Scientist: What is the target?

Colleague: A GNAT family N-acetyltransferase from Vibrionales, or possibly one domain of it.

Scientist: Its sequence is: MEIIRFQSQHLEASARLYLESRVATFTFMDTDEYCLTDFVKDTDGEEIWVAVEQGAVIGFISIWKPENFIHHLFVSPKSLKQGVGLKLLNHAKDLSNNLSLKCLVQNTNATQFYLSQGFKILETVGNGPENYHLMSFDVQT

We start from a 66-residue minibinder: MSEVEKIFERLLEENKDELSNGQQLNFYQLMILVLVAGMDPESAEREARDFIERVLKKGGSESYTF

A model of the two together, with the target as the first chain:
């Protein structure tokens, strides 16, 4: 498995991964309007790294660099528990001394993952299906 | 050339002087995904116009979507 900078040949695979992973993960939300084109719109201007294994995109991380904000971290459901998310997150940690993200409260597996990786919950926002934890990681604190 | 491709080509030509090279690449990537998704021309035009509006209205500033 290699972590490489997103390139044009990764476009369709990453877009399908983004669509399919959100539909599979966010079962507590209405996902009927999610579409393939969301990938380009939701990552515009962001730094994207892909995890590739045997020619297949099996995960990606998208970072809004001005705030060191992890906007997206998605792993193929077929590759869960293979350490793909950890390798992507460690790559982001190698690029910056601080990181932040928003993690949906109902996505409890993701919350436990980030907590295990040294993130802290700063606050919890909202009260509907899109309520989220604001989480941060800082090597110097 | 398909109707979707004609729509994207027209909108790019109308706006390219205001789009960076990177934004033009992203607009092209958007067209590819619209074609792969099989969107009808009306939905495709809405996607293309929404992308352009978001990019130009921000004036180089970005806001996050969750």
């Amino acid at each position: 498995m290699e972590i490489i900078r997103f390139q044009s040949q990764h476009l369709e695979a990453s877009a399908r991964l983004y669509l399919e992973s959100r539909v599979a993960t966010f079962t507590f939300m209405d996902t009927d309007e999610y579409c393939l084109t969301d990938f380009v719109k939701d990552t515009d201007g962001e730094e994207i790294w892909v995890a590739v294994e045997q020619g297949a995109v099996i995960g990606f991380i998208s970072i809004w660099k001005p705030e060191n904000f992890i906007h997206h971290l998605f792993v193929s459901p077929k590759s869960l528990k293979q350490g793909v998310g950890l390798k992507l997150l460690n790559h982001a940690k190698d690029l910056s001394n601080n990181l932040s993200l928003k993690c949906l409260v109902q996505n409890t597996n993701a919350t436990q993952f980030y907590l295990s990786q040294g993130f802290k919950i700063l606050e919890t926002v909202g009260n509907g299906p899109e309520n989220y934890h604001l989480m941060s990681f800082d090597v110097q604190t | 050339m398909s109707e979707v491709e004609k729509i994207f080509e027209r909108l790019l030509e109308e706006n390219k002087d205001e789009l960076s090279n990177g934004q033009q690449l992203n607009f092209y990537q958007l067209m590819i995904l619209v074609l792969v998704a099989g969107m009808d021309p009306e939905s495709a035009e809405r996607e293309a116009r929404d992308f352009i509006e978001r990019v130009l209205k921000k004036g180089g500033s970005e806001s996050y979507t969750f």

Where does it sit?

Colleague: Its second helix lies on a helical patch of the target that includes L11, A15, L36, T37 and V40, while its third helix faces target K41. All structures and binding effects here are a model's predictions, with nothing measured.

Scientist: Each variant is made from the best design so far, the parent. Binder V36 rests against target E12 and L36. True or false: V36A is predicted to weaken binding.

Colleague: False; it barely shifts, and the parent stays. Alanine still reaches E12 but loses target L36, and binder L30 slips off target V40. Those contacts seem dispensable here.

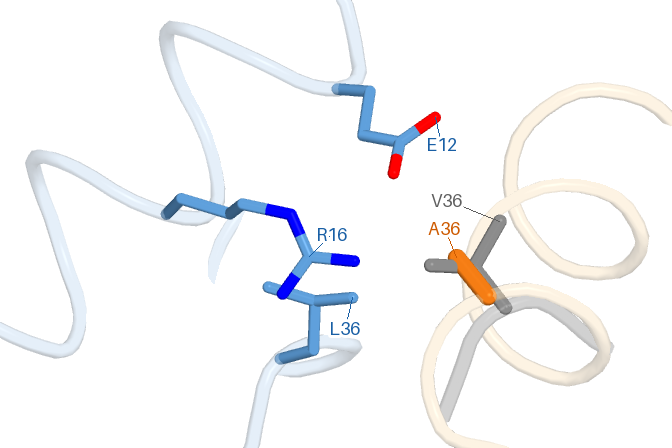
V36A near target E12, R16 and L36, with the old side chain gray, the new one orange and target residues blue. In every panel, a dashed line is a polar contact in that particular model; the text counts only contacts that most of the models share.

Scientist: Binder D50, in helix 3, has no regular target partner, and loop residue E62 grazes target W64. Which should bind more strongly, D50L/E62L or the parent?

Colleague: The parent is predicted to, and the variant cannot be placed reliably. Swapping acids for leucines may leave greasy side chains in polar surroundings, but neither change can be singled out.

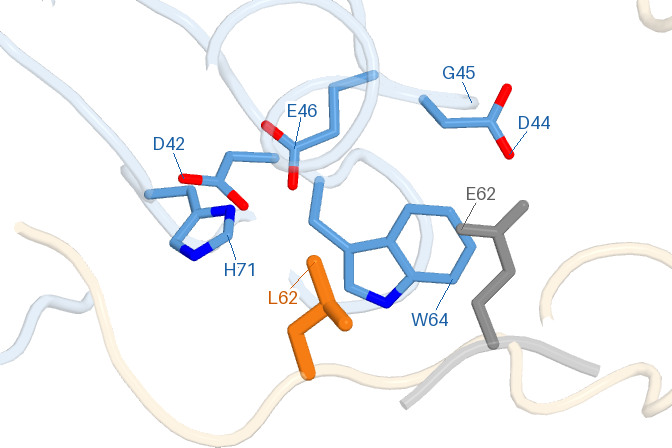
E62L overlaid on the parent's pose, near target D44, E46, W64 and H71.

Scientist: Binder L25, in helix 2, makes no lasting contact with the target. Is L25V predicted to bind more strongly?

Colleague: No, it appears comparable, so leucine stays. Valine doesn't engage the target either, which probably explains the indifference.

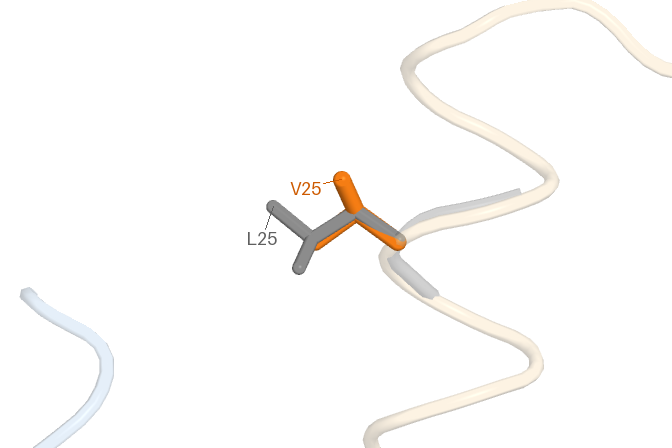
L25V, with no target residue close enough to draw.

Scientist: Binder Q29, also in helix 2, leans on target L11. Is Q29R expected to impair binding?

Colleague: No, predicted binding improves greatly, and this becomes the parent. Arginine lies along target F6, S8 and L11 and hydrogen-bonds to S8. Target V40 also gains binder N26 as a neighbor while losing binder L33. The longer side chain probably helps by covering more nonpolar surface while bringing its polar tip to the serine.

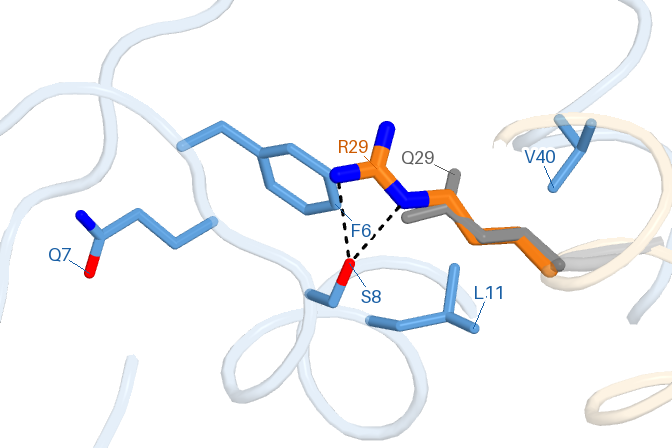
Q29R among target F6, S8, L11 and V40.

Scientist: Binder L33 sits among target L11, A15, L36 and T37, and loop residue M39 just brushes T37. True or false: L33N/M39L lowers predicted binding.

Colleague: True, by a lot, and no dependable complex emerges. An amide in that mostly nonpolar hollow would give up water with little in return. That makes L33N the likelier cause, though M39L may contribute.

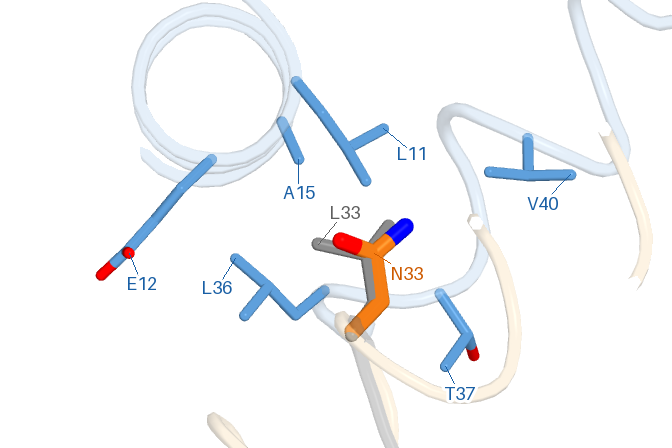
L33N overlaid on the parent's pose, amid target L11, A15, L36 and T37.

Scientist: In helix 2, binder F27 has no consistent target contact and L30 lies against target T37. How does F27H/L30V rank against the parent?

Colleague: The variant appears stronger, and both changes carry forward. Binder H27 remains unengaged, while V30 touches target T37 and V40. Binder R29 also reaches V40, binder D50 forms a salt bridge with target K41, and binder R54 no longer holds its positive charge close to that lysine. The smaller valine may let the helices settle better, but the credit belongs to the pair.

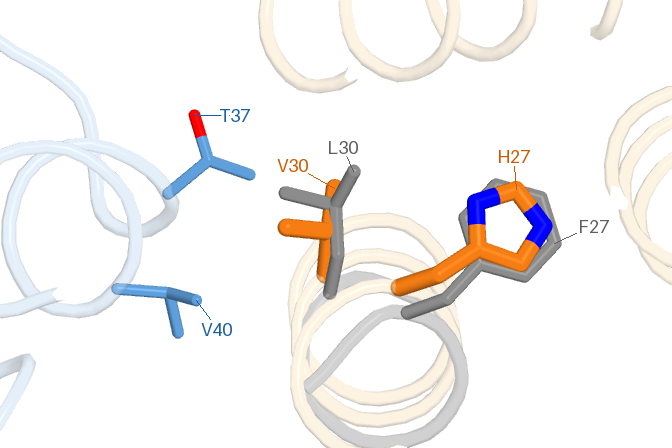
L30V and F27H, with target T37 and V40.

Scientist: Binder L33 still contacts target L11, A15, L36 and T37, and binder Y64, in the tail, rests on target F69 and H71. Is L33F/Y64L predicted to bind more strongly?

Colleague: No, it appears far weaker, with no trustworthy placement. Phenylalanine may be too bulky for the hollow, or losing the tail's aromatic ring may matter; this variant cannot separate them.

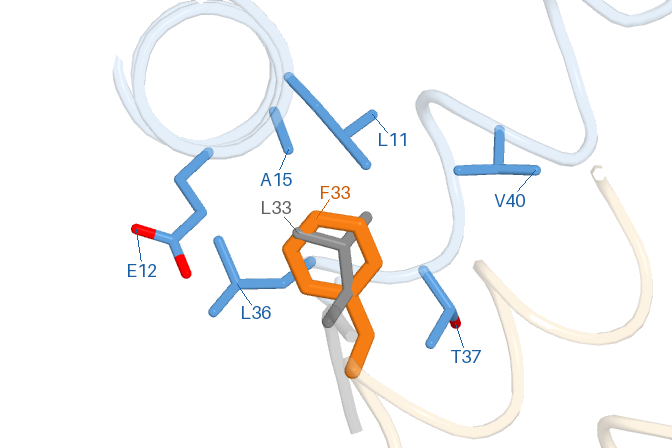
L33F amid target L11, A15, L36 and T37.

Scientist: Binder I32 touches target L11, and the terminal F66 skims target F26, H71, K102, C103 and L104. Would I32L/F66Y impair predicted binding?

Colleague: Yes, severely, and the binder's position becomes uncertain. Both changes look mild, one moving a branch point and the other adding a hydroxyl. The contacts don't explain so large a loss.

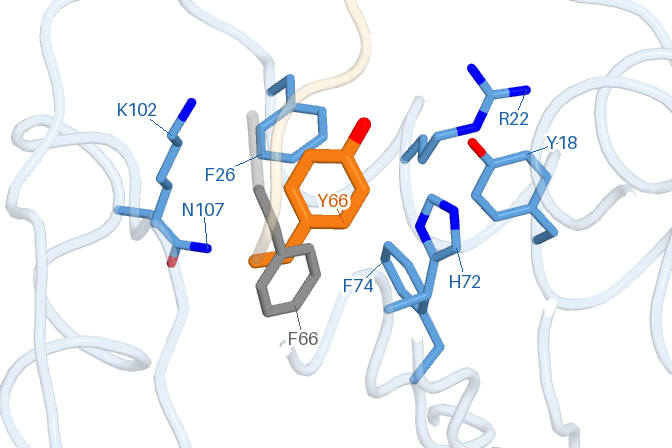
F66Y near target F26, H72, F74 and K102.

Scientist: Binder N26 touches target V40 and hydrogen-bonds to D44. Binder R54 lies along target K41 and now forms a salt bridge with D42. True or false: N26Y/R54A should make a weaker binder.

Colleague: True, it is predicted to be much weaker and finds no convincing arrangement. Tyrosine may be too large to replace the asparagine's hydrogen bond, and alanine cannot form a salt bridge. Either could be responsible.

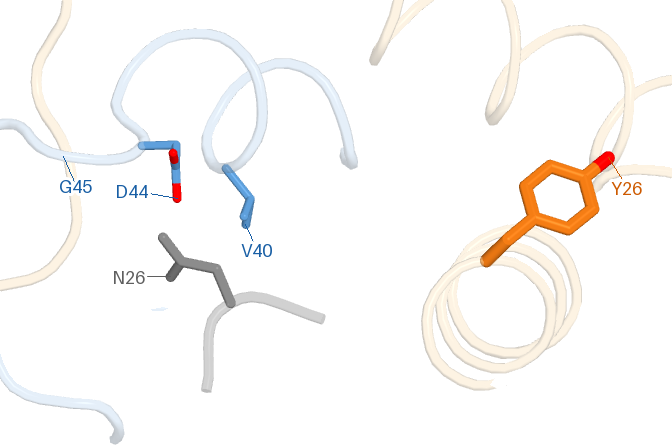
N26Y overlaid on the parent's pose, beside target V40, D44 and G45.

Scientist: Take R54K alone, at that same contact with target K41 and D42. Does the variant or the parent come out stronger?

Colleague: The parent, by a wide predicted margin; the variant's docking is unreliable. Lysine keeps the charge, so charge alone seems insufficient. Arginine's reach and broad, flat tip may be needed to meet D42 while lying beside K41.

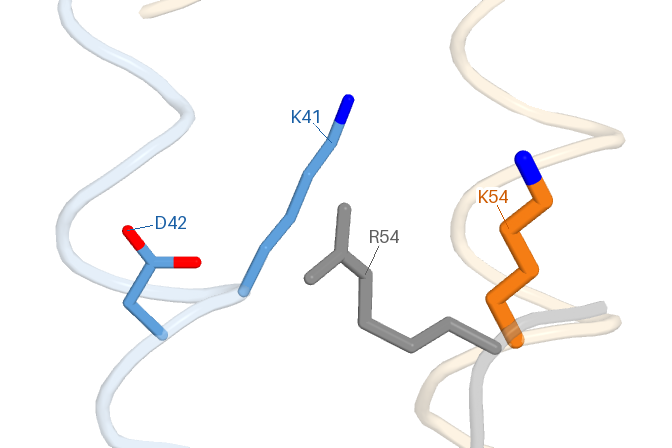
R54K overlaid on the parent's pose, with target K41 and D42.

Scientist: Binder Q23 grazes target D44, and binder K58 hydrogen-bonds to that residue's backbone. Is Q23S/K58V predicted to bind more strongly?

Colleague: No, far more weakly, and the complex is left unresolved. Valine's side chain cannot donate that hydrogen bond and suits a helix less well. That is a plausible cause, although shortening Q23 could matter too.

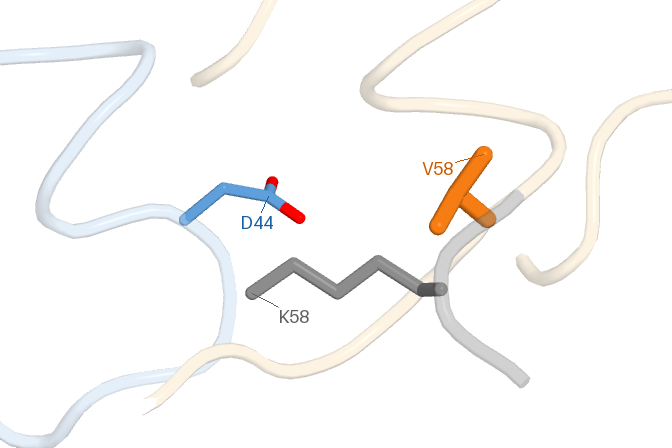
K58V overlaid on the parent's pose, near target D44.

Scientist: Binder F51, in helix 3, lies against target K41 and D44, and binder Y64 against target F69 and H71. Is F51Y/Y64R expected to impair binding?

Colleague: No, predicted binding is left intact, and the parent stays. Y51 keeps the ring's contacts and adds a hydrogen bond to D44. R64 meets target E46, W64 and F69, forming a salt bridge with E46. These exposed polar bonds may gain little over contact with water, or the changes may offset each other.

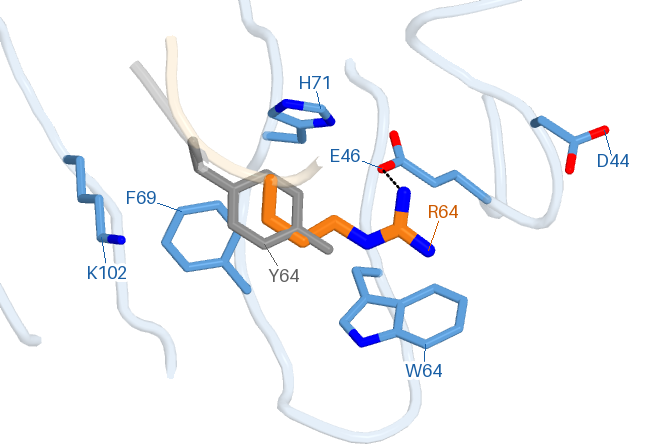
Y64R near target E46, W64, F69 and H71.

Scientist: Now Y64F alone, again starting from the contact with target F69 and H71. True or false: predicted binding weakens.

Colleague: False; it hardly moves, so tyrosine is retained. Phenylalanine touches target Y132 instead. Changing partners at no evident cost suggests an adaptable tail that doesn't depend on this hydroxyl.

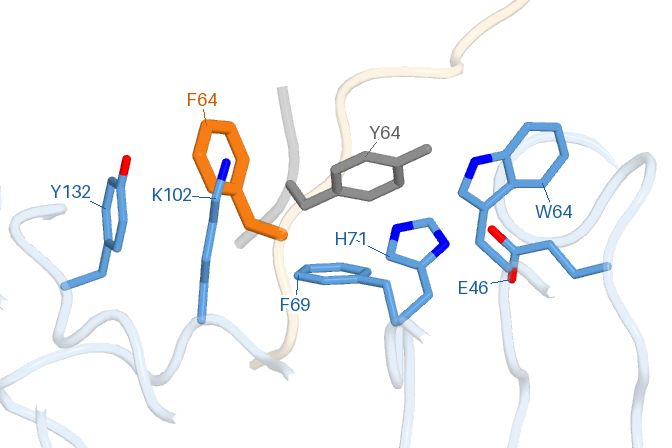
Y64F with target F69, H71 and Y132.

Scientist: Binder D50 lies against target K41 and makes a salt bridge with it. How does D50S rank against the parent?

Colleague: The parent is predicted to bind far more strongly, and the variant has no well-defined position. Short, neutral serine cannot replace the charge pairing. Aspartate may also steady nearby binder R54, which could help explain why D50L/E62L suffered before the bridge to K41 appeared.

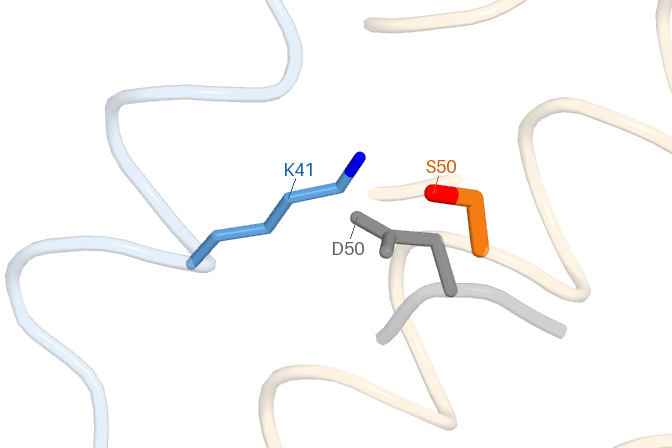
D50S overlaid on the parent's pose, facing target K41.

Scientist: Binder F51 contacts target K41 and D44, while F66 lightly touches the region around target F26 and K102. Is F51L/F66L predicted to bind more strongly?

Colleague: No, it appears weaker. Binder L51 keeps K41 but loses D44, and L66 settles against target F26 and F74. Binder R29 also loses its hydrogen bond to target S8. A ring at 51 may span the site better, consistent with tyrosine being tolerated, but F66L could share the blame.

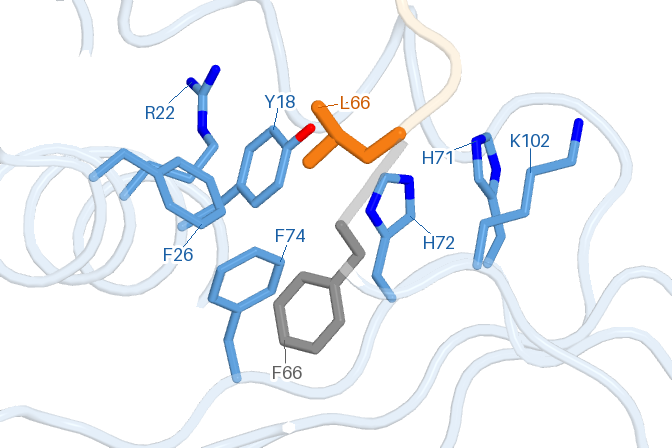
F66L near target F26, H71, F74 and K102.

Scientist: Binder L56, in helix 3, has no persistent contact with the target. Does L56K impair predicted binding?

Colleague: Yes, heavily, and no credible binding arrangement remains. Target contacts offer no explanation. The leucine may help hold the binder's own helices together, a job a charged lysine would do poorly.

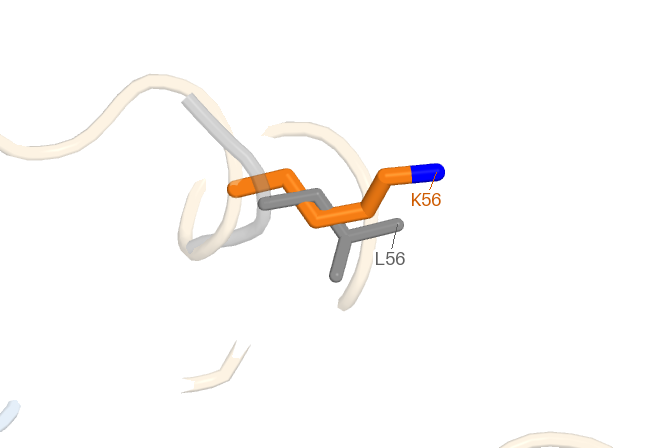
L56K, with no target residue near enough to show.

Scientist: Binder V30 touches target T37 and V40, and tail residue S63 has no regular partner. True or false: V30L/S63G is predicted to bind more weakly.

Colleague: True, much more weakly, with its placement in doubt. Restoring leucine may undo a snug fit, in keeping with the gain from F27H/L30V. But glycine could also loosen the tail, so valine's role remains an inference.

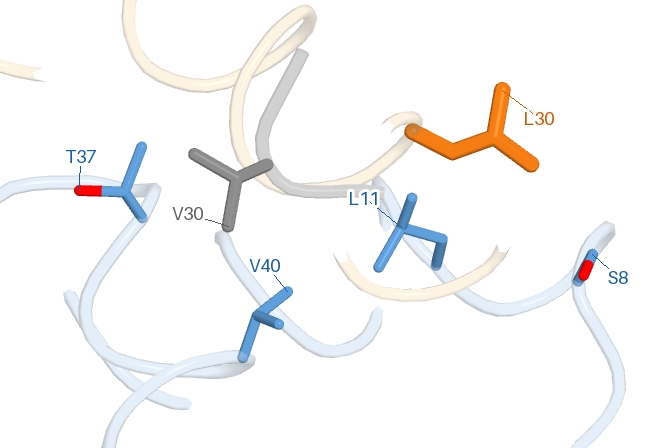
V30L overlaid on the parent's pose, near target L11, T37 and V40.

Scientist: L33V changes only the binder leucine nestled among target L11, A15, L36 and T37. Which should bind more strongly, variant or parent?

Colleague: The parent, with a large predicted advantage; the variant doesn't dock convincingly. Valine is nonpolar but shorter, and branches next to the backbone. Together with the asparagine and phenylalanine variants, this suggests the hollow needs leucine's shape as well as its greasiness.

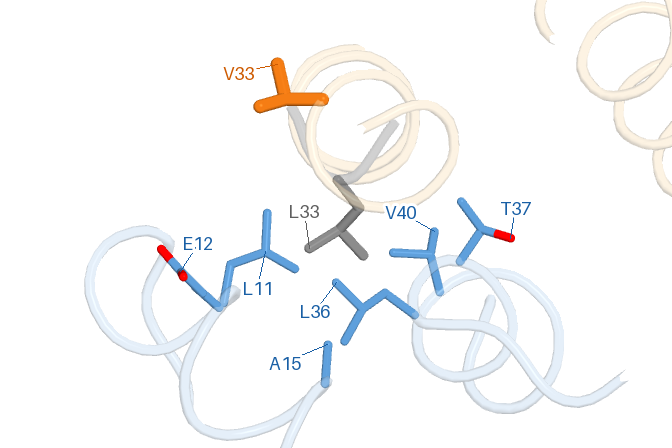
L33V overlaid on the parent's pose, amid target L11, A15, L36 and T37.

Scientist: Which design is best overall?

Colleague: The one carrying F27H/Q29R/L30V. It is predicted to bind far better than the start, with a confidently modelled interface.

Its sequence is: MSEVEKIFERLLEENKDELSNGQQLNHYRVMILVLVAGMDPESAEREARDFIERVLKKGGSESYTF

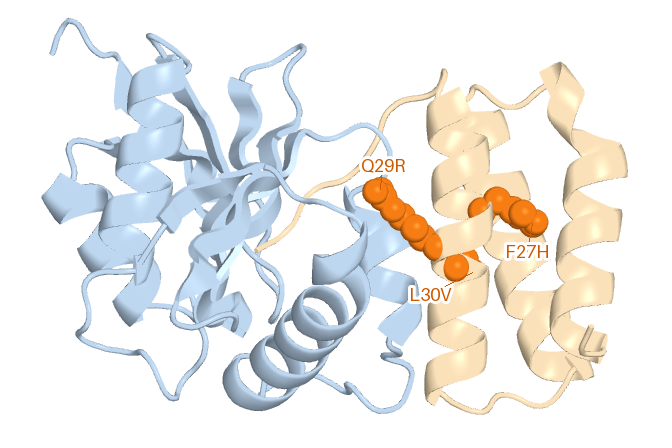
The final complex, target pale blue and binder pale orange, with side chains that differ from the start as orange spheres.

Scientist: So what does this target want from a binder?

Colleague: The predictions favor a closely fitted helix 2. Leucine at binder 33 fills the hollow formed by target L11, A15, L36 and T37, and arginine at 29 covers target F6 and L11 while bonding to S8. Valine at 30 and isoleucine at 32 flank them, though both were tested only in paired changes.

Along helix 3, they favor aspartate at 50 for target K41 and arginine at 54 for target D42, with binder E47 also pairing with K41. Around target D44, the favored design has N26 and K58 as hydrogen-bond donors and an aromatic ring at 51, again with support only from pairs.

Binder positions 25, 36 and 64 tolerate some change, without predicted gain. The predictions argue against shortening L33, removing D50's charge, treating lysine as a substitute for R54, or putting a charge at 56, even though that position lies off the interface.